The target is an acyl-carrier protein from Streptomyces, one of the small proteins that hold growing acyl chains during biosynthesis. The site on it is largely helical, a strip of hydrophobic side chains and serines bordered by acidic residues and by parts of the neighbouring loops.

The target sequence: MEDTAVTTSGPTERVRKVLFSVLGGSVDASAVGPDTDLWESGLDSLLSVSLMVALEDEFDVEFPDEMLTRETFSSVRRISDGIATLVAE

The starting design, a minibinder of 91 residues: SMELERQKEILMDALRGIKEEARDPDFDVDKLHDKIFKLFVYYRDNGFDRLVHLLKYLLREIAKAGTAGDPHLGETIRDLIDEVIEEIKKV

None of these binders was made or assayed, so every structure and every effect on binding described here is a computed prediction.

The starting binder met the target with its second and third helices. These covered the target's Leu46, Val49, Met52, Val53 and Leu68, and reached its acidic Asp44, Glu56 and Asp65. Each variant was built from the best design up to that point, called the parent, and compared with it. All substitutions were in the binder.

## L59M

Replacing Leu59 in helix 3 with methionine lowered predicted affinity. The leucine had only grazed target Val49, and the variant could not be placed reliably on the target. So faint a contact does little to explain the loss, though a branched leucine may have supported the local packing better than a flexible methionine.

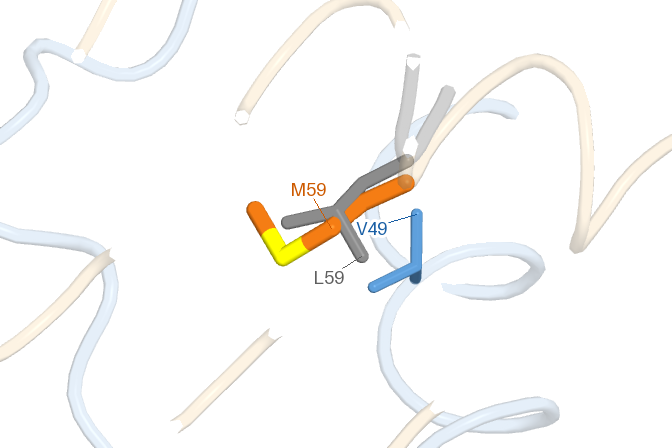
L59M beside target Val49, with the old side chain in gray, the new one in orange and the target in blue. Only one of the repeated predictions is pictured each time, with dashes for its possible hydrogen bonds; the text counts only contacts that most of the models share.

## I62L and K64L

Predicted affinity fell sharply when I62L and K64L were made together in helix 3. In the parent, Ile62 brushed target Leu46 and Lys64 lay against target Val53. Leucine looks like a reasonable partner for both, yet no convincing complex emerged. Either substitution, or the pair, could have been responsible.

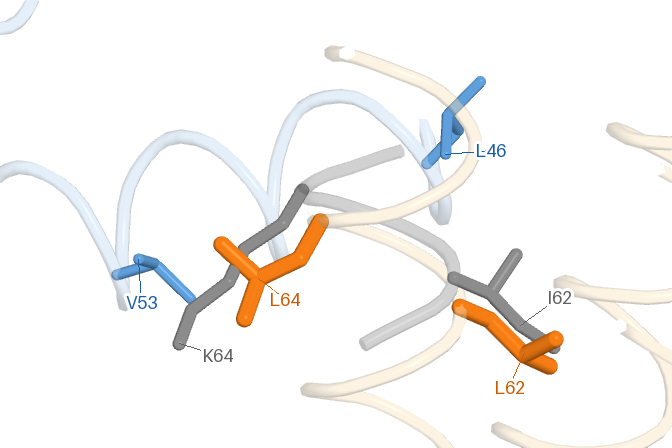
I62L and K64L with target Leu46 and Val53.

## D34K

The charge reversal D34K, in helix 2, brought predicted affinity down. Asp34 had rested against target Ser45, and the lysine variant had no dependable binding geometry. A positive charge might seem attractive against an acidic protein, but the immediate neighbour here was a neutral serine, which offered no salt bridge.

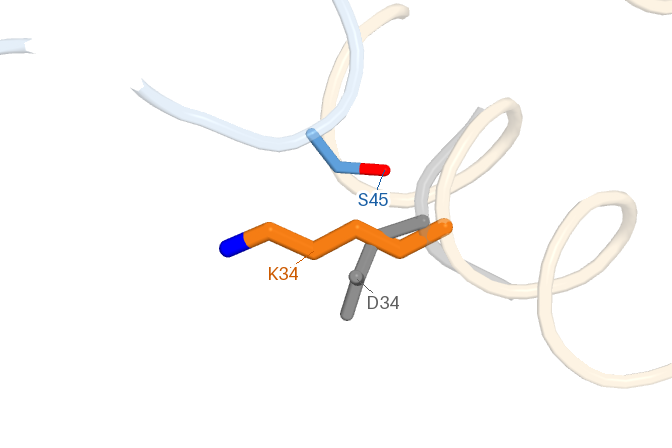
D34K next to target Ser45.

## A63Y

With A63Y in helix 3, predicted affinity dropped steeply. The methyl group of Ala63 had sat against target Val49 and Ser50. Alanine lets two helices approach closely, and a tyrosine ring probably needed more room than was available, although the modelled complex was too uncertain to confirm this.

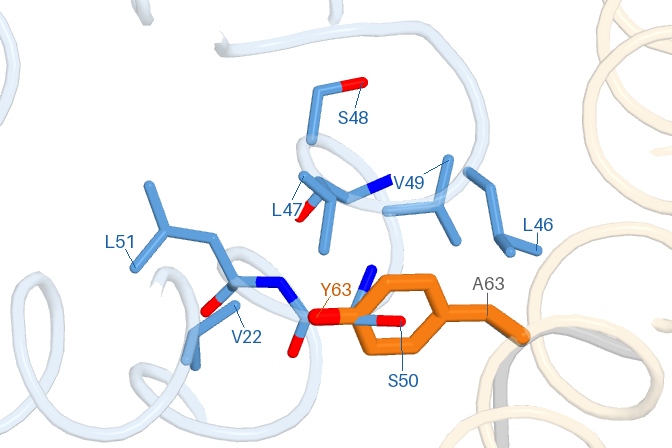
A63Y laid onto the parent's pose, among target residues including Leu46, Val49 and Ser50.

## F40Y

Adding a hydroxyl group through F40Y, in helix 2, caused a large fall in predicted affinity. Phe40 had packed against target Asp65 and Leu68, whereas the variant found no well-defined position. The hydroxyl may have crowded a snug fit, or been buried without a hydrogen-bond partner.

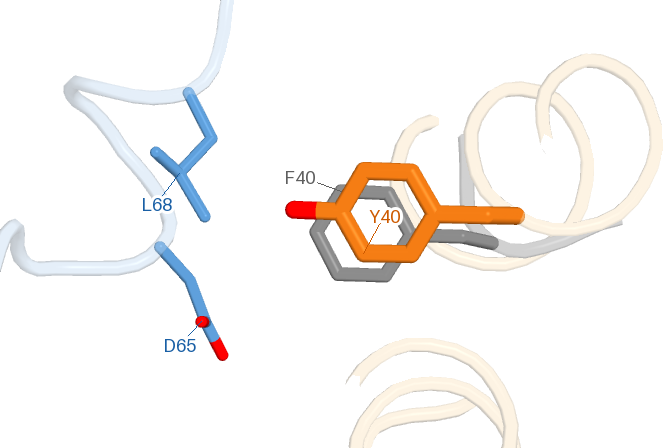
F40Y with target Asp65 and Leu68.

## F40L

F40L also sent predicted affinity far below the parent's. Leucine kept the position hydrophobic but gave up the broad, flat ring that had met target Asp65 and Leu68, and no trustworthy arrangement resulted. Taken with the tyrosine variant, this suggested that the spot needed both the shape of phenylalanine and its nonpolar tip.

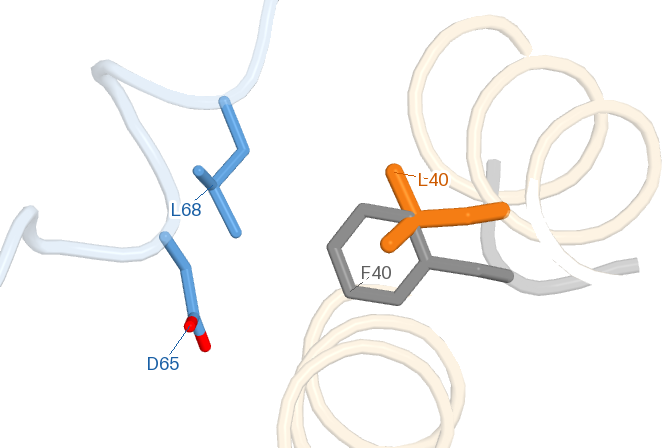
F40L beside target Asp65 and Leu68.

## A63I

Predicted affinity fell a long way with A63I. Where alanine had fitted against target Val49 and Ser50, isoleucine left the binder without a clear placement. As with tyrosine, bulk was the likely problem, since a larger hydrophobic side chain helps only where there is space to fill.

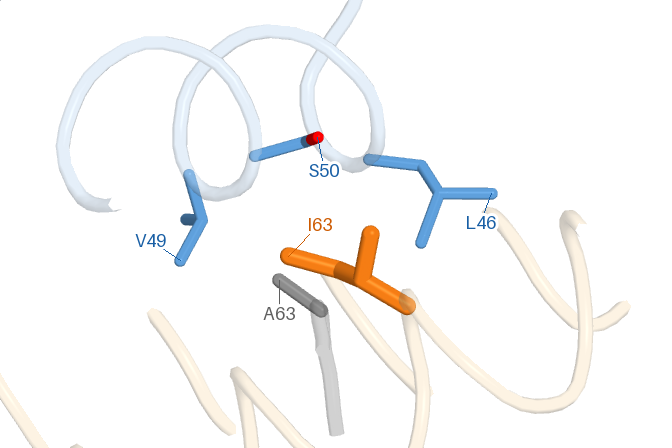
A63I facing target Leu46, Val49 and Ser50.

## R60K

Exchanging one basic residue for another, R60K in helix 3 raised predicted affinity. Like the arginine, Lys60 packed against target Met52 and Val53 and formed a salt bridge with target Glu56. Both side chains suit this spot, having a hydrocarbon stem for the nonpolar surface and a charged tip for the acid beside it. Elsewhere, binder Asp30 lost its hydrogen bond to the backbone of target Leu46, so the contacts did not explain the gain. This variant became the parent.

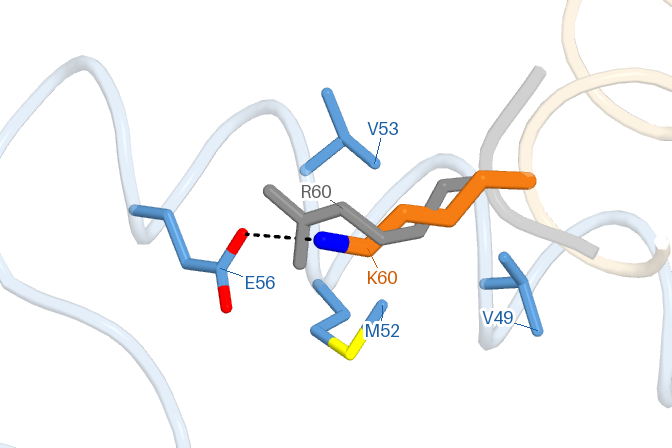
R60K with target Val49, Met52, Val53 and Glu56.

## F37M and R44I

Combining F37M and R44I in helix 2 cut predicted affinity heavily. Phe37 had packed against target Val49, while Arg44 had touched target Asp65 and hydrogen-bonded to the backbone of that residue and of target Leu68. An isoleucine side chain cannot make those bonds, and methionine lacks a rigid ring. The variant gave no reliable complex, and the two effects could not be separated.

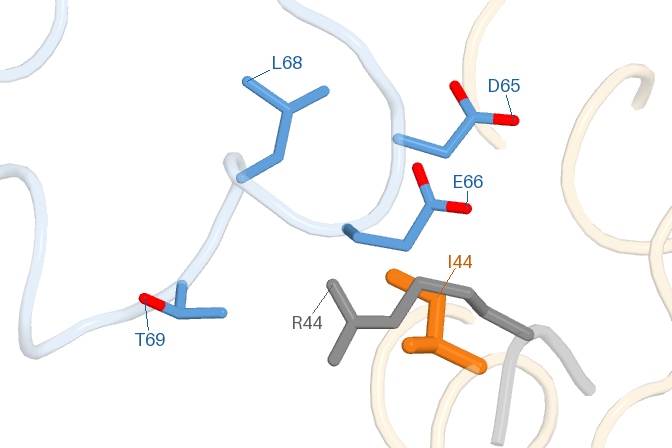
R44I near target Asp65, Glu66, Leu68 and Thr69.

## K60M

A steep fall in predicted affinity followed K60M. Methionine could in principle have covered target Met52 and Val53 as the lysine stem did, but it could not replace the salt bridge to target Glu56, and the binder's placement became uncertain. Since both arginine and lysine had supported a defined interface, the positive charge was probably important.

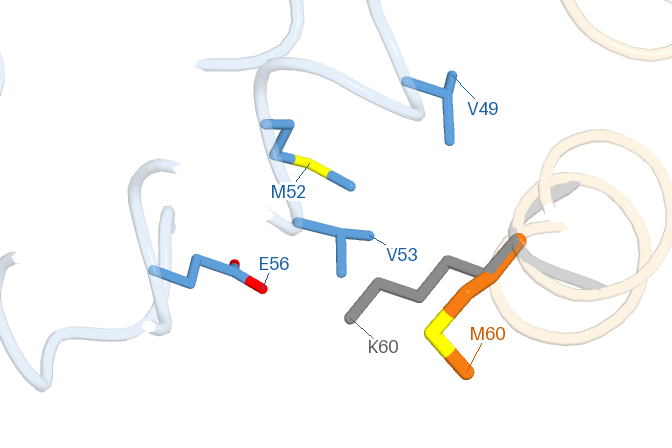
K60M laid onto the parent's pose, with target Val49, Met52, Val53 and Glu56.

## L59V

Shortening a side chain with L59V reduced predicted affinity. Val59 actually packed against target Val49 more fully than leucine had. However, binder Val29 lost contact with target Leu46, and binder Lys60 with target Val53. A local gain had apparently come at the expense of the wider fit.

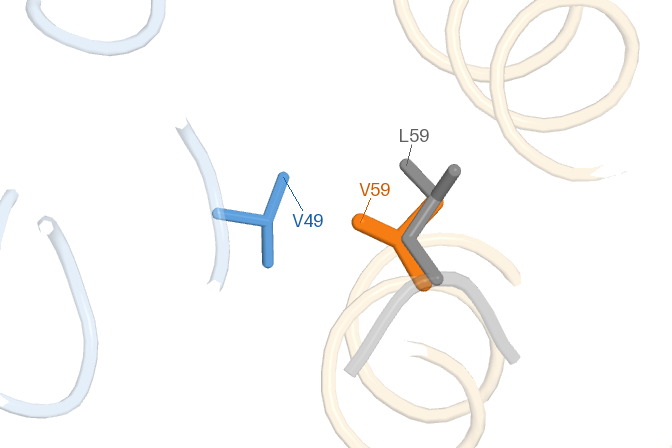
L59V against target Val49.

## A63P

A63P made predicted affinity plunge. Ala63 had packed against target Val49 in this parent, and the proline variant could not be positioned with confidence. Proline lacks the backbone NH that a helical hydrogen bond requires, so it probably distorted helix 3 at a point of close approach.

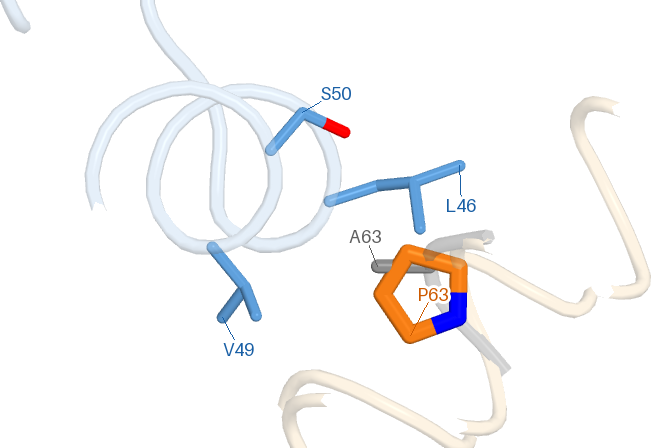
A63P with target Leu46, Val49 and Ser50.

## L59D

Predicted affinity dropped markedly with L59D. Leucine's light contact with target Val49 gave way to an unresolved binding mode. Aspartate is costly to take out of water and is a poor helix former, which may be why it did more harm than the nonpolar methionine or valine.

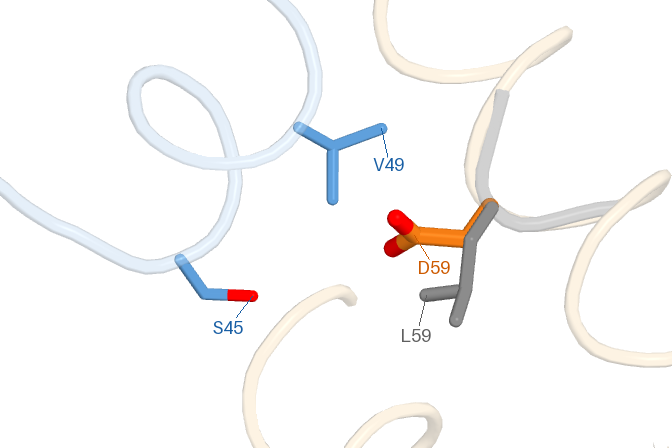
L59D laid onto the parent's pose, near target Ser45 and Val49.

## D30H

With D30H in helix 2, predicted affinity rose sharply. Asp30 had held a negative charge close to that of target Asp44. His30 instead hydrogen-bonded to that aspartate and packed against both it and target Leu46, so a likely repulsion became an attraction.

Nearby binder residues gained contacts too. His33 formed a hydrogen bond to the backbone of target Leu46, Asp34 made a backbone hydrogen bond with target Ser45, and Phe37 packed against the same serine. D30H was carried forward alongside R60K.

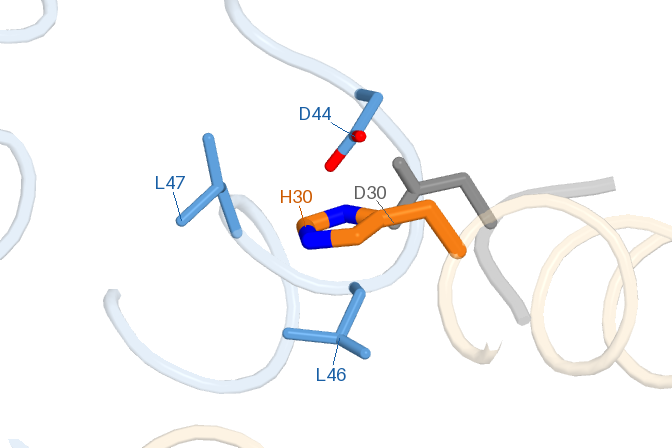
D30H with target Asp44, Leu46 and Leu47.

## H30L and H53R

Pairing H30L in helix 2 with H53R in helix 3 lowered predicted affinity greatly. Leu30 still touched target Asp44, but lost the hydrogen bond and the packing against target Leu46, and binder His33 stopped packing against target Ser45. Position 53 merely traded a glancing contact with target Asp65 for one with target Glu62. The losses pointed toward position 30, although neither substitution was tried alone.

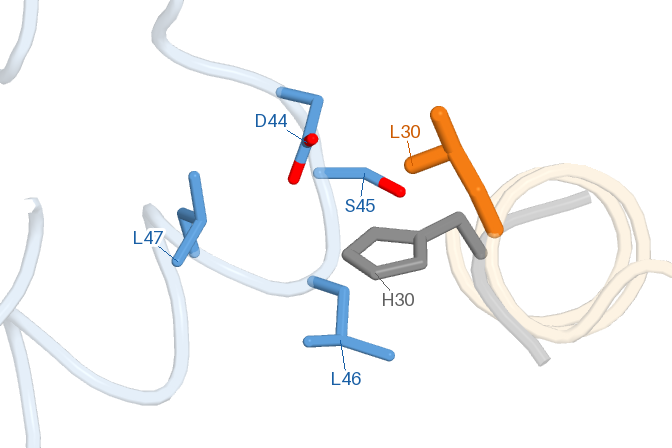
H30L beside target Asp44, Ser45, Leu46 and Leu47.

## R44D and K56F

Predicted affinity held about level with R44D in helix 2 and K56F in helix 3. The binder's new aspartate made no lasting contact, giving up the arginine's hydrogen bonds to the target backbone. Phe56 lost the lysine's salt bridge with target Asp65 and its hydrogen bond to the backbone of target Phe63, but packed against the target's Met52, Asp65 and Leu68.

Elsewhere in the binder, His30 reached target Leu47 and Thr67 hydrogen-bonded to target Ser50, while Phe37 left target Val49. The new contacts seem to have roughly offset the lost ones, and the parent was retained.

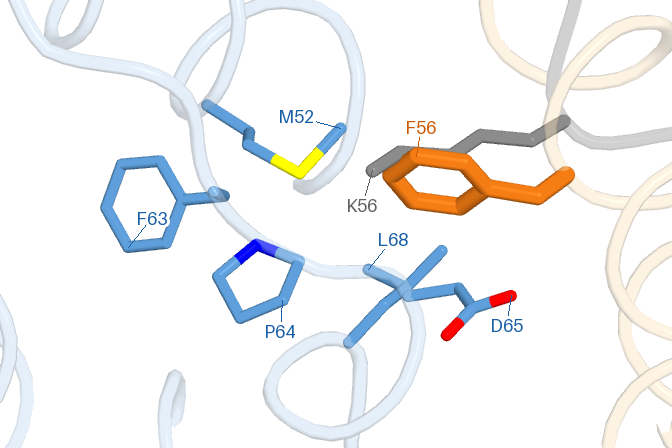
K56F among target Met52, Phe63, Pro64, Asp65 and Leu68.

## V52A and G66V

Together, V52A and G66V in helix 3 increased predicted affinity. Ala52 only skimmed target Asp65, where valine had packed, but Val66 reached target Leu46, where glycine had made no steady contact. The binder's His53 and Lys56 also gained packing against target Asp65, as did its Leu59 against target Val49. Valine may have filled a gap while alanine let its neighbours settle closer, but the credit could not be divided. Both substitutions passed into the new parent.

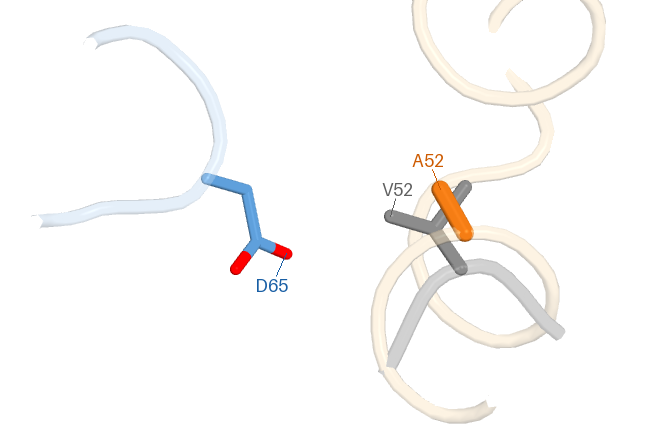
V52A next to target Asp65.

## F37I

Predicted affinity fell steeply with F37I in helix 2. Phe37 had spanned target Ser45, Val49 and Leu68, whereas isoleucine reached only the serine. Binder Val29 also lost target Leu46, and binder His33 lost its hydrogen bond and packing with target Ser45. A new salt bridge from binder Lys56 to target Glu62 did not compensate. The ring's reach probably helped to seat this whole stretch of helix.

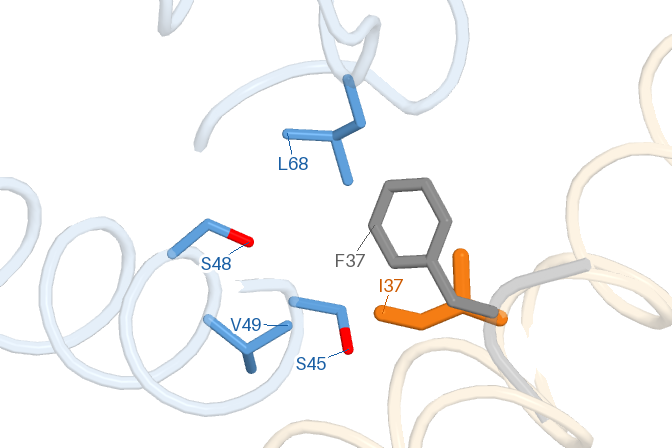
F37I with target Ser45, Ser48, Val49 and Leu68.

## D34N and K64I

D34N in helix 2 and K64I in helix 3 left predicted affinity essentially unchanged. Asn34 kept the backbone hydrogen bond with target Ser45, and Ile64 packed against target Val53 as lysine had. Neither contact requires a charge, which may explain the tolerance. The pair was not carried forward.

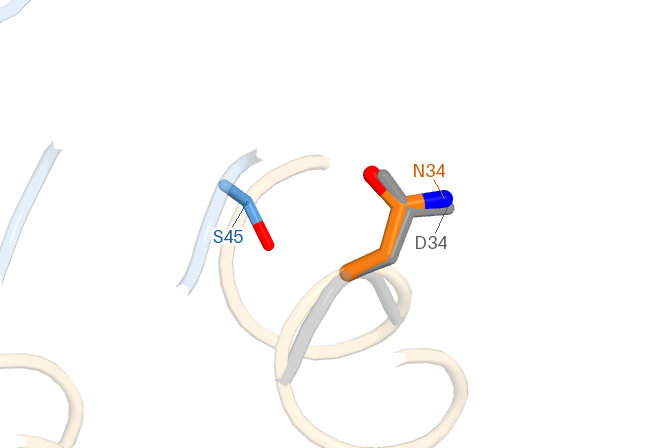
D34N beside target Ser45.

## The best design

The best design carried D30H, V52A, R60K and G66V. Its predicted affinity was far above that of the starting design, and its interface was modelled with confidence.

Its sequence: SMELERQKEILMDALRGIKEEARDPDFDVHKLHDKIFKLFVYYRDNGFDRLAHLLKYLLKEIAKAVTAGDPHLGETIRDLIDEVIEEIKKV

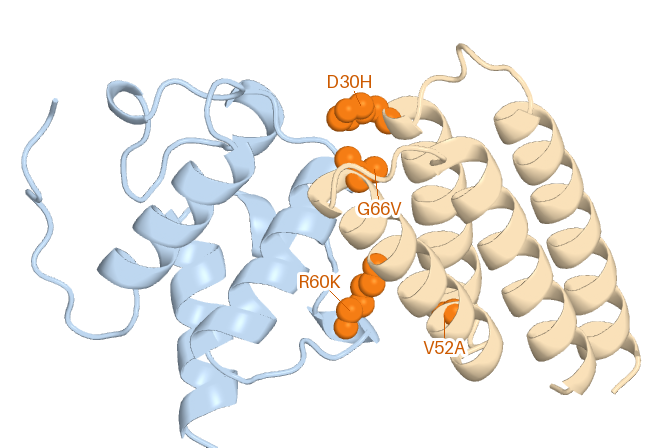
The whole final complex, with the target in pale blue, the binder in pale orange and the side chains that differ from the start as orange spheres.

## What this target wants from a binder

The predictions favor closely fitted cover for the target's hydrophobic strip. On binder helix 2, that means phenylalanine at 37, across target Ser45, Val49 and Leu68, and at 40, against target Asp65 and Leu68. On helix 3, it means leucine at 59 and a small alanine at 63, both facing target Val49. Binder Val29 and Val66 cover target Leu46, though Val66 was only assessed together with Ala52.

Around the edges, the predictions favor partners for the target's polar groups: histidine at 30 for target Asp44, histidine at 33 for target Ser45, and lysine ahead of arginine at 60 for target Glu56. The binder's Arg44, His53 and Lys56 surround target Asp65, although an aspartate at 44 combined with a phenylalanine at 56 did about as well. Asparagine at 34 with isoleucine at 64 was likewise tolerated.

The predictions argue against a negative charge facing target Asp44, lysine at 34, an acid at 59, an uncharged side chain at 60, and bulk or proline at 63. They also disfavor replacing the phenylalanines at 37 and 40, even with other hydrophobic residues.